Substitutions in an antibody against HypA

The target is hydrogenase maturation factor HypA from the PVC group.

Target sequence: MHEASIMQNVFDLACDRMRAESATRIVRVRLRVGALAGVVPEALAFAFEAMRAGTPAALAEIEFERVPARLVCRACQREFEPDGFPDACPCCGSWNVDVRHGHELDLVLVEFARED

Starting antibody Fv, with heavy (HC) and light (LC) chains each numbered sequentially: VH: EVQLQESGPSLVKPSQTLSLTCSVTGDSISLAYWSWIRKFPGNKLEYMGYINVAGITYYHPSLKSRISITRDTSKNQYYLQLNSVTTEDTATYYCARSGLEYWGQGTSVTVSS VL: DIVLTQSPATLSVTPGDSVSLSCRASQSVGDALHWYQQKSHESPRLLIKYVSTLLSGIPSRFSGSGSGTDFTLSINSVETEDFGMYFCQQNYELPRTFGGGTKLEIK

Predicted structure:
Amino acid sequence: MHEASIMQNVFDLACDRMRAESATRIVRVRLRVGALAGVVPEALAFAFEAMRAGTPAALAEIEFERVPARLVCRACQREFEPDGFPDACPCCGSWNVDVRHGHELDLVLVEFARED
Amino acid sequence: EVQLQESGPSLVKPSQTLSLTCSVTGDSISLAYWSWIRKFPGNKLEYMGYINVAGITYYHPSLKSRISITRDTSKNQYYLQLNSVTTEDTATYYCARSGLEYWGQGTSVTVSS
Amino acid sequence: DIVLTQSPATLSVTPGDSVSLSCRASQSVGDALHWYQQKSHESPRLLIKYVSTLLSGIPSRFSGSGSGTDFTLSINSVETEDFGMYFCQQNYELPRTFGGGTKLEIK
Repeated sequence: MHEASIMQNVFDLACDRMRAESATRIVRVRLRVGALAGVVPEALAFAFEAMRAGTPAALAEIEFERVPARLVCRACQREFEPDGFPDACPCCGSWNVDVRHGHELDLVLVEFARED
Repeated sequence: EVQLQESGPSLVKPSQTLSLTCSVTGDSISLAYWSWIRKFPGNKLEYMGYINVAGITYYHPSLKSRISITRDTSKNQYYLQLNSVTTEDTATYYCARSGLEYWGQGTSVTVSS
Repeated sequence: DIVLTQSPATLSVTPGDSVSLSCRASQSVGDALHWYQQKSHESPRLLIKYVSTLLSGIPSRFSGSGSGTDFTLSINSVETEDFGMYFCQQNYELPRTFGGGTKLEIK
């Protein structure tokens, strides 16, 4: 359900870009997915496969870029990669941390083709 | 930069199973589509199939009863298995990334008794 | 399956000549037609995607044209490094198919 909503937005954006380029088919889509985005590439790929039929992306391939999690400790300003989430600063033990990277969910590439 | 390398036996007897490995560096195999292609003597190329991000496979209809494409994401490798081979399966086998812009070097396989 | 027919099977030329290689599809493939070069003992190399888009690093003497069922790869002023096999490939439908190839050889 969450994956289906994300993917519907991806199809809508990809189709908008396709029309802006006067193309008729979507052939490749690339998403950037953070480790903390709450979805994983496999789940998004299953949703893509289930939803692409009857769309301009019916034969399109989906691929992914992963973005590892990066946190910043508010107490000591150290940047670190967590072992799990949530996680404490390995330097000072504080739980007061901000997410620098890991929430990404971006459409970074759409490749098009024409029928004629 | 994405690099692919095929490995496996160069000689297989008829009726046996051909097993090949594609080792990938420079990209995660769990994030894209990965293909097998073969080139016969006489320069005929045949697209054999792929495995996608979800682990779902596509196989050429003429091979569907004999072919299996699998992967091991922890080793960043994917595999071709072709059962019940005959001399007509003698070819150079290539692994390739989707879009067929990145290919392995190819591995020559002879099926002979 | 979509059949791609390439002609001629062999093309013998002198460096500096300009040549055209033909690929004809058994049905329309739109612009989902790609061209590969394969030299002896090497893997296929993608030259042109979607009829006319050269990949990065491909010399500008290569160009592609056509639509639907008839496609052409042109090489303006062939260089010695261009000799080898050339294949067209359609990505319009599965199974993806290749043409039988044109061998470009020195006269």

All structures and effects here come from prediction, not measurement, and real binding may differ.

1. HC Ser98 in CDR-H3 hydrogen-bonds to target Glu61, and LC Gly30 in CDR-L1 grazes target Arg114, Glu115 and Asp116. What happens with arginine in place of Ser98 and tyrosine in place of Gly30? Prediction: a large loss, with no reliable binding pose. Either bulkier residue could crowd the interface. The starting design remains the current lead.

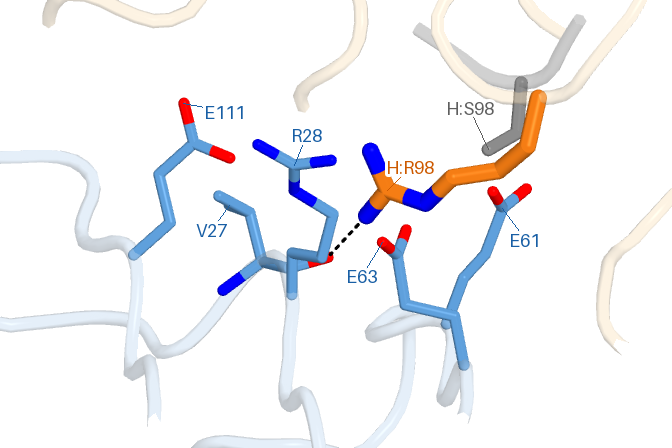
Arginine in place of HC Ser98 near target Glu61 and Glu63, with the old side chain gray, the new orange and the target blue. Only one of the repeated predictions is pictured each time, with dashes for its possible hydrogen bonds; a bond that most other predictions lack is treated as absent in the text.

2. HC Ala32 in CDR-H1 only brushes Glu63 on a target strand. What does arginine in place of Ala32 do? Prediction: the modelled interaction gets much stronger. Arg32 packs against Glu63 and forms a salt bridge, despite target Arg30 nearby. HC Arg97 gives up its own bridge to Glu63 and its proximity to target Arg28 and Arg30, so the gain may reflect better-placed positive charge. This becomes the current lead.

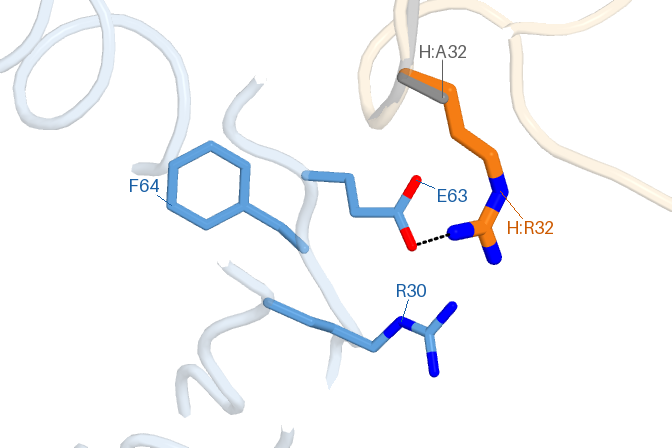
Arginine in place of HC Ala32, with target Arg30, Glu63 and Phe64.

3. HC Ala54 in CDR-H2 rests against Ala45 and Phe46 on a target helix. How does tryptophan in place of Ala54 fare? Prediction: it is a far poorer predicted binder, without a dependable pose. There is probably no room for its rings against the helix.

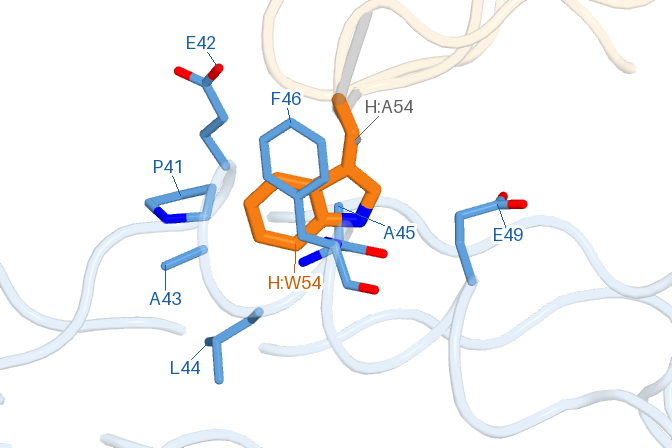
Tryptophan in place of HC Ala54, overlaid on the earlier pose near target Ala45 and Phe46.

4. HC Ile56 in CDR-H2 packs against target Phe46 and Glu49, while HC Ser98 hydrogen-bonds to Glu61. What about methionine in place of Ile56 and tyrosine in place of Ser98? Prediction: binding is predicted to be much worse, despite new contacts elsewhere with target Arg52 and Leu59. Met56 keeps the same partners, whereas Tyr98 merely leans on Glu61. The missing hydrogen bond is a plausible cause, though neither substitution is tested alone.

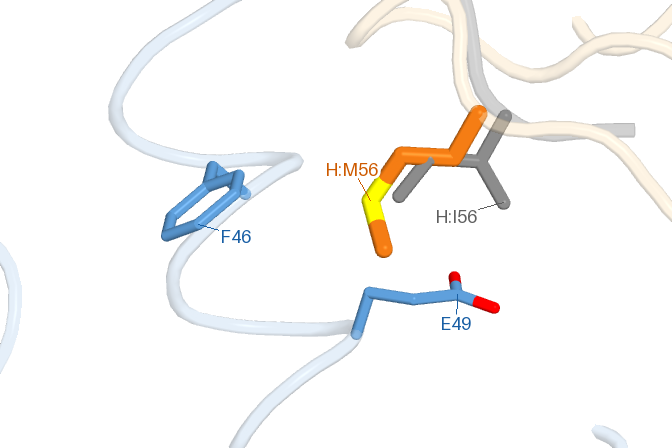
Methionine in place of HC Ile56, with target Phe46 and Glu49.

5. HC Ala54 touches the target helix, and LC Asp31 in CDR-L1 lies against target Ala113 and Arg114, hydrogen-bonding to the latter's backbone. What follows from tyrosine in place of both Ala54 and Asp31? Prediction: a large loss, and no trustworthy pose. Crowding at position 54 would fit candidate 3, but disturbing the Arg114 contacts could also contribute.

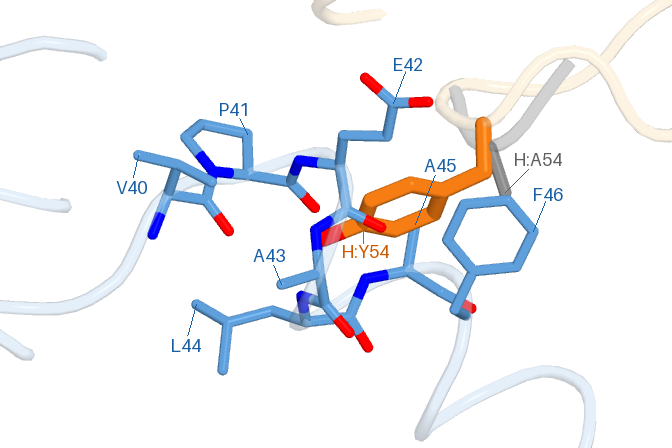
Tyrosine in place of HC Ala54, overlaid on the earlier pose near target Pro41, Ala45 and Phe46.

6. LC Ala32 in CDR-L1 has no consistent contact with the target. What does leucine in place of Ala32 change? Prediction: it is predicted to improve binding. Leu32 reaches target Arg25 and Ala113, probably filling a gap with nonpolar surface, although LC Tyr92 loses its hydrogen bond to Glu115. The current lead now carries both HC Arg32 and LC Leu32.

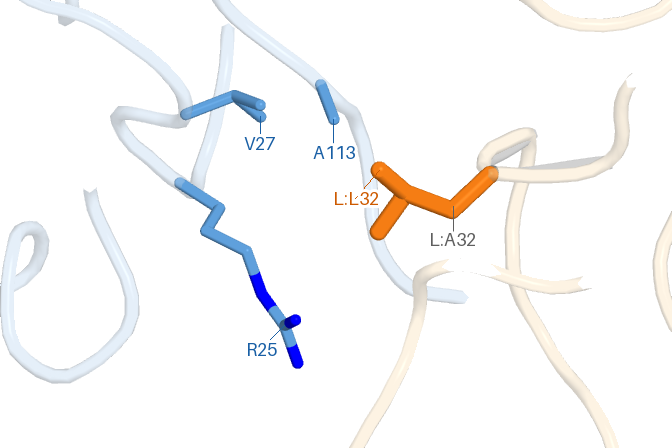
Leucine in place of LC Ala32, with target Arg25, Val27 and Ala113.

7. LC Tyr92 in CDR-L3 lies against target Arg25 and Glu115, and its backbone hydrogen-bonds to Arg25. How does leucine in place of Tyr92 compare? Prediction: the modelled interaction gets weaker. The backbone bond and Glu115 contact survive, but neither Leu92 nor LC Leu32 packs against Arg25. The ring may help keep that target side chain positioned.

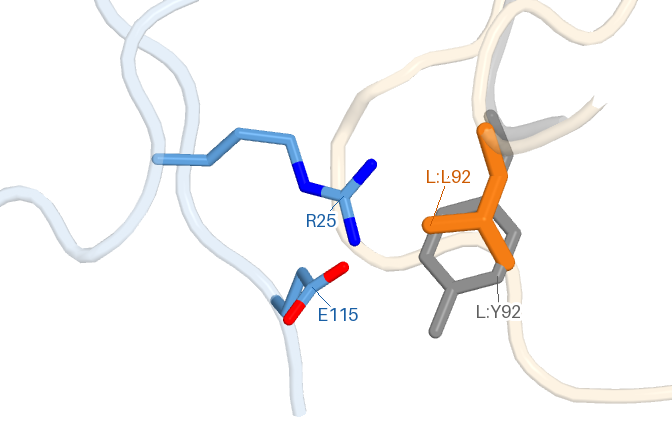
Leucine in place of LC Tyr92, with target Arg25 and Glu115.

8. HC Ile56 sits against target Phe46 and Glu49. What is the effect of arginine in place of Ile56? Prediction: essentially no change. Arg56 gains a salt bridge to Glu49 but gives up the Phe46 packing, and HC Tyr33 loses its Glu49 hydrogen bond and Ile62 contact. These changes seem to cancel, and the current lead keeps isoleucine.

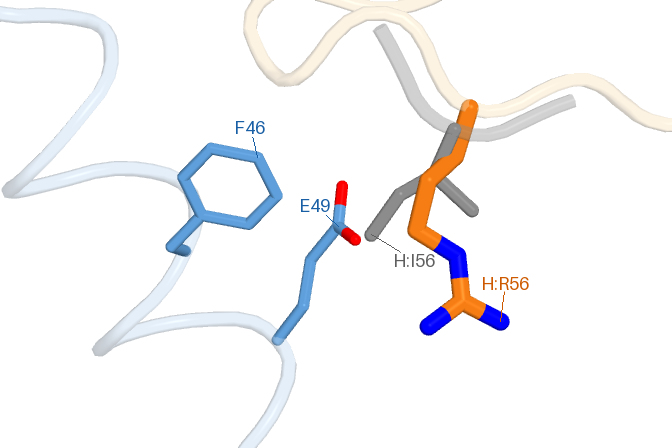
Arginine in place of HC Ile56, with target Phe46 and Glu49.

9. LC Gly30 skims the target's C-terminal Arg114, Glu115 and Asp116. What comes of serine in place of Gly30? Prediction: it is a poorer predicted binder. Ser30 hydrogen-bonds to the Arg114 backbone, but LC Asp31 loses its packing and backbone-to-backbone bond there, and LC Leu32 shifts from Arg25 to Val27. Glycine may permit a loop shape that suits both neighbors.

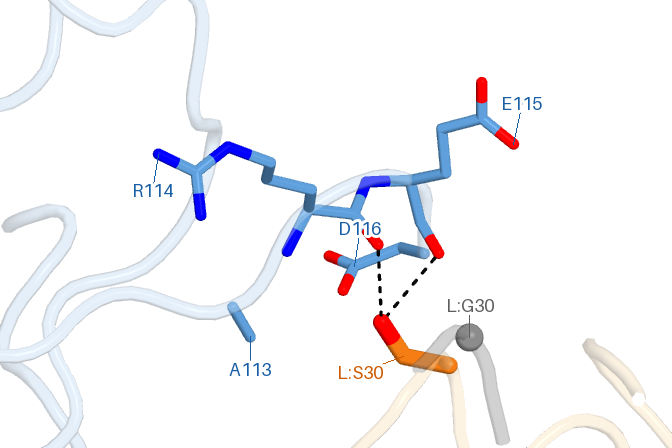
Serine in place of LC Gly30, with target Arg114, Glu115 and Asp116.

10. LC Tyr92 contacts target Arg25 and Glu115. How does isoleucine in place of Tyr92 do? Prediction: it is predicted to impair binding. As with leucine, the backbone bond and Glu115 contact persist while LC positions 92 and 32 both stop packing against Arg25. A branched aliphatic side chain appears to be a poor replacement for the ring.

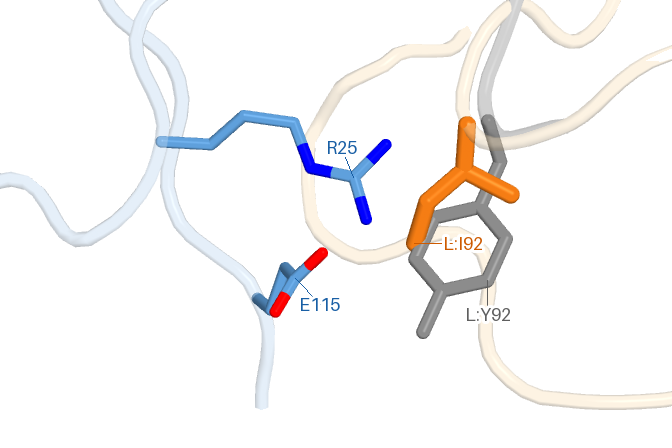
Isoleucine in place of LC Tyr92, with target Arg25 and Glu115.

11. LC Leu32 nestles against target Arg25 and Ala113. What happens with phenylalanine in place of Leu32? Prediction: the modelled interaction gets much weaker. Phe32 keeps both partners and adds Val27, so the contacts do not explain the loss. Its rigid ring may fit the space badly.

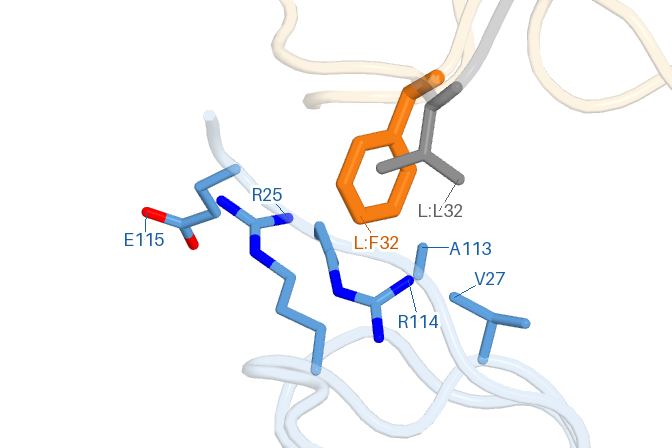
Phenylalanine in place of LC Leu32, with target Arg25, Val27 and Ala113.

12. LC Tyr92 rests on target Arg25 and Glu115. What about histidine in place of Tyr92? Prediction: it is predicted to bind about equally well, and tyrosine stays. His92 retains only the backbone bond to Arg25, so direct packing from this position seems dispensable. Unlike leucine and isoleucine, it leaves LC Leu32 against Arg25, which may matter more.

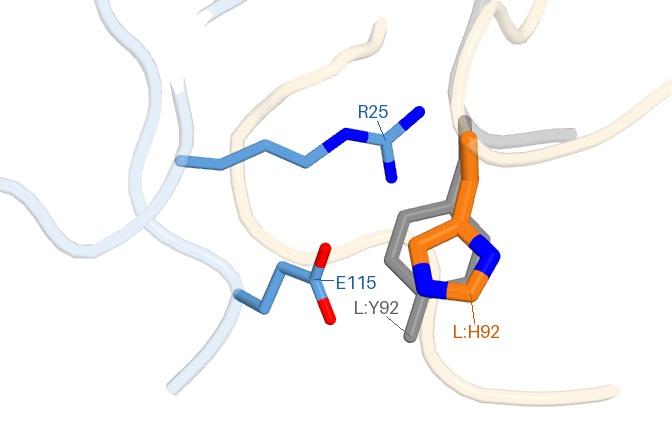
Histidine in place of LC Tyr92, with target Arg25 and Glu115.

13. HC Tyr50 in CDR-H2 makes only glancing contact with target Arg52. What does phenylalanine in place of Tyr50 do? Prediction: little difference. Phe50 has no lasting target contact, suggesting that the hydroxyl contributes little. The current lead is unchanged.

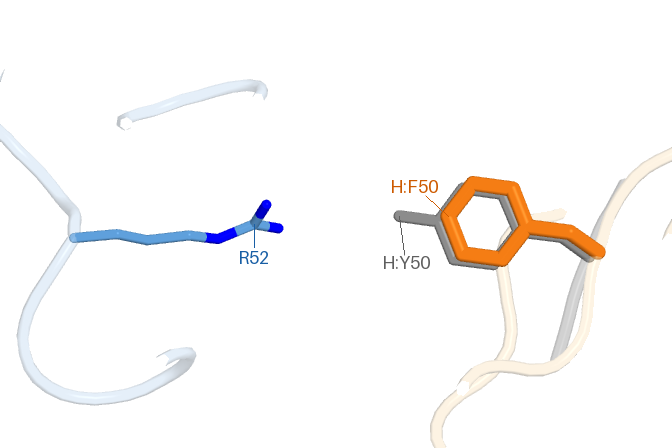
Phenylalanine in place of HC Tyr50, with target Arg52.

14. HC Ser98 hydrogen-bonds to target Glu61. How does glutamate in place of Ser98 fare? Prediction: a large loss, with no convincing pose. A longer, negative side chain near Glu61 and Glu63 probably brings repulsion and crowding. Candidates with arginine or tyrosine here also fare badly, though each has a second substitution.

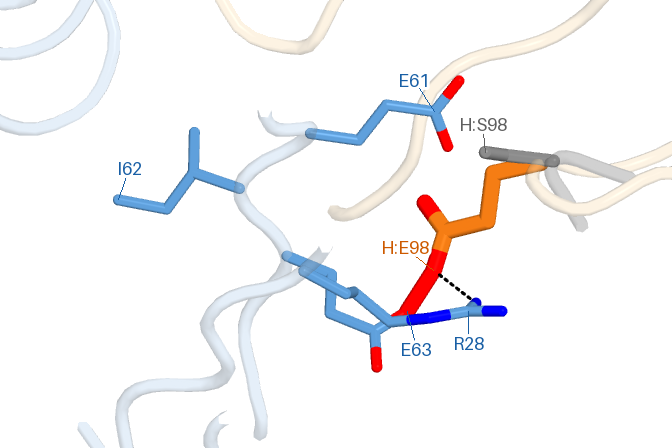
Glutamate in place of HC Ser98, with target Arg28, Glu61 and Glu63.

15. In CDR-H1, HC Leu31 packs against target Pro41, Phe64 and Arg66 and bonds backbone to backbone with Phe64. HC Tyr33 touches Glu61 and Ile62 and hydrogen-bonds to Glu49. What results from phenylalanine in place of Leu31 and asparagine in place of Tyr33? Prediction: it is predicted to bind far worse. Phe31 preserves leucine's contacts, while Asn33 touches only Glu61. Tyrosine's lost reach or phenylalanine's bulk could be responsible, although candidate 8 sheds the same Tyr33 contacts without a net penalty.

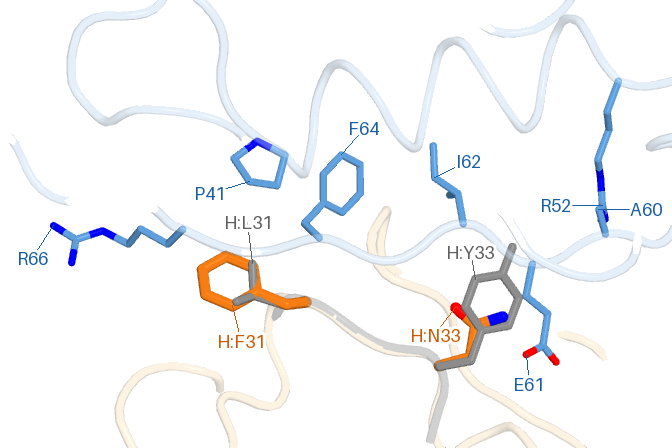
Phenylalanine in place of HC Leu31 and asparagine in place of HC Tyr33, with target Pro41, Glu61, Phe64 and Arg66.

16. In CDR-H2, HC Asn52 hydrogen-bonds to target Glu49, and HC Ile56 packs against Phe46 and Glu49. What about alanine in place of Asn52 and serine in place of Ile56? Prediction: a gain. Ser56 takes over hydrogen bonding to Glu49, which Ala52 scarcely reaches. HC Tyr33 loses its Glu49 bond and Ile62 contact, HC Val53 leaves Pro41, and LC Arg96 nears the like-charged Arg28. The contacts offer no clear explanation, though smaller residues may sit more easily against the helix. Both substitutions join the current lead, their separate effects unknown.

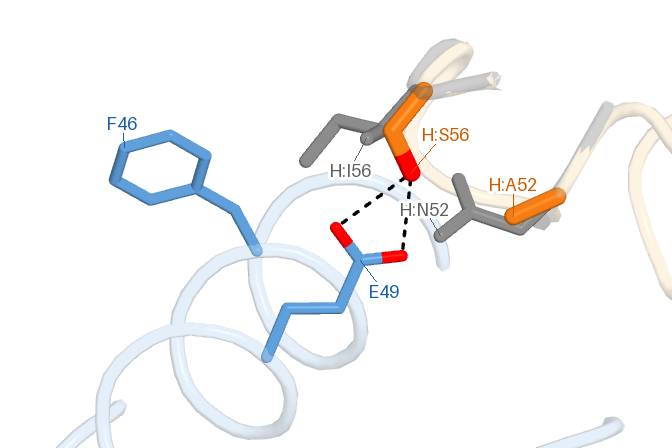
Serine in place of HC Ile56 and alanine in place of HC Asn52, with target Phe46 and Glu49.

17. HC Arg32, close to target Arg30, now packs against Glu63 and hydrogen-bonds to the Phe64 backbone. What does asparagine in place of Arg32 do? Prediction: it is predicted to impair binding severely. Asn32 still touches Glu63 but loses the Phe64 bond. Like the original alanine, it lacks arginine's length and positive charge, which probably suit this site.

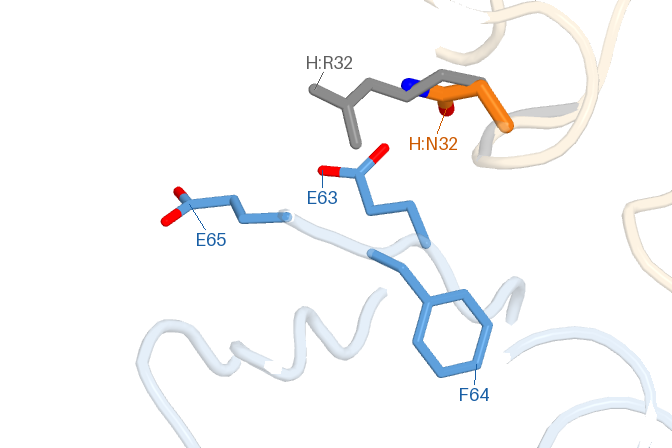
Asparagine in place of HC Arg32, with target Glu63 and Phe64.

The best design is candidate 16, carrying HC Arg32, Ala52 and Ser56 and LC Leu32. It is a much better predicted binder than the start, with a confidently modelled interface.

Final sequence: VH: EVQLQESGPSLVKPSQTLSLTCSVTGDSISLRYWSWIRKFPGNKLEYMGYIAVAGSTYYHPSLKSRISITRDTSKNQYYLQLNSVTTEDTATYYCARSGLEYWGQGTSVTVSS VL: DIVLTQSPATLSVTPGDSVSLSCRASQSVGDLLHWYQQKSHESPRLLIKYVSTLLSGIPSRFSGSGSGTDFTLSINSVETEDFGMYFCQQNYELPRTFGGGTKLEIK

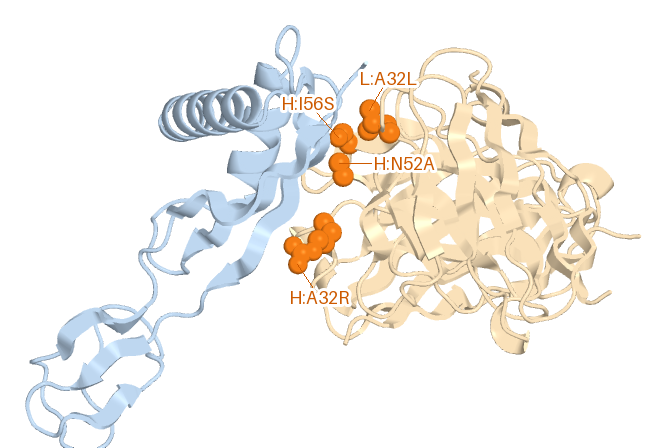
The final complex, with the target pale blue, the antibody pale orange and the changed side chains as orange spheres.

Along the target strand from Glu61 to Phe64, the predictions favor a long, positive arginine at HC 32 and a small hydrogen-bonding serine at HC 98. HC Leu31 and Tyr33 stay against this strand, and LC Arg96 pairs with Glu61. Against the helix, they favor small residues: HC Ala54 by Ala45 and Phe46, and HC Ala52 together with Ser56 at Glu49.

Around target Arg25 and the C-terminus, they favor a medium-sized nonpolar leucine at LC 32, glycine at LC 30 beside the backbone-bonding Asp31, and tyrosine or histidine at LC 92. They argue against large rings at HC 54 and LC 32, glutamate at HC 98, and branched aliphatic residues at LC 92. An added contact does not by itself improve predicted binding, particularly when neighbors lose theirs.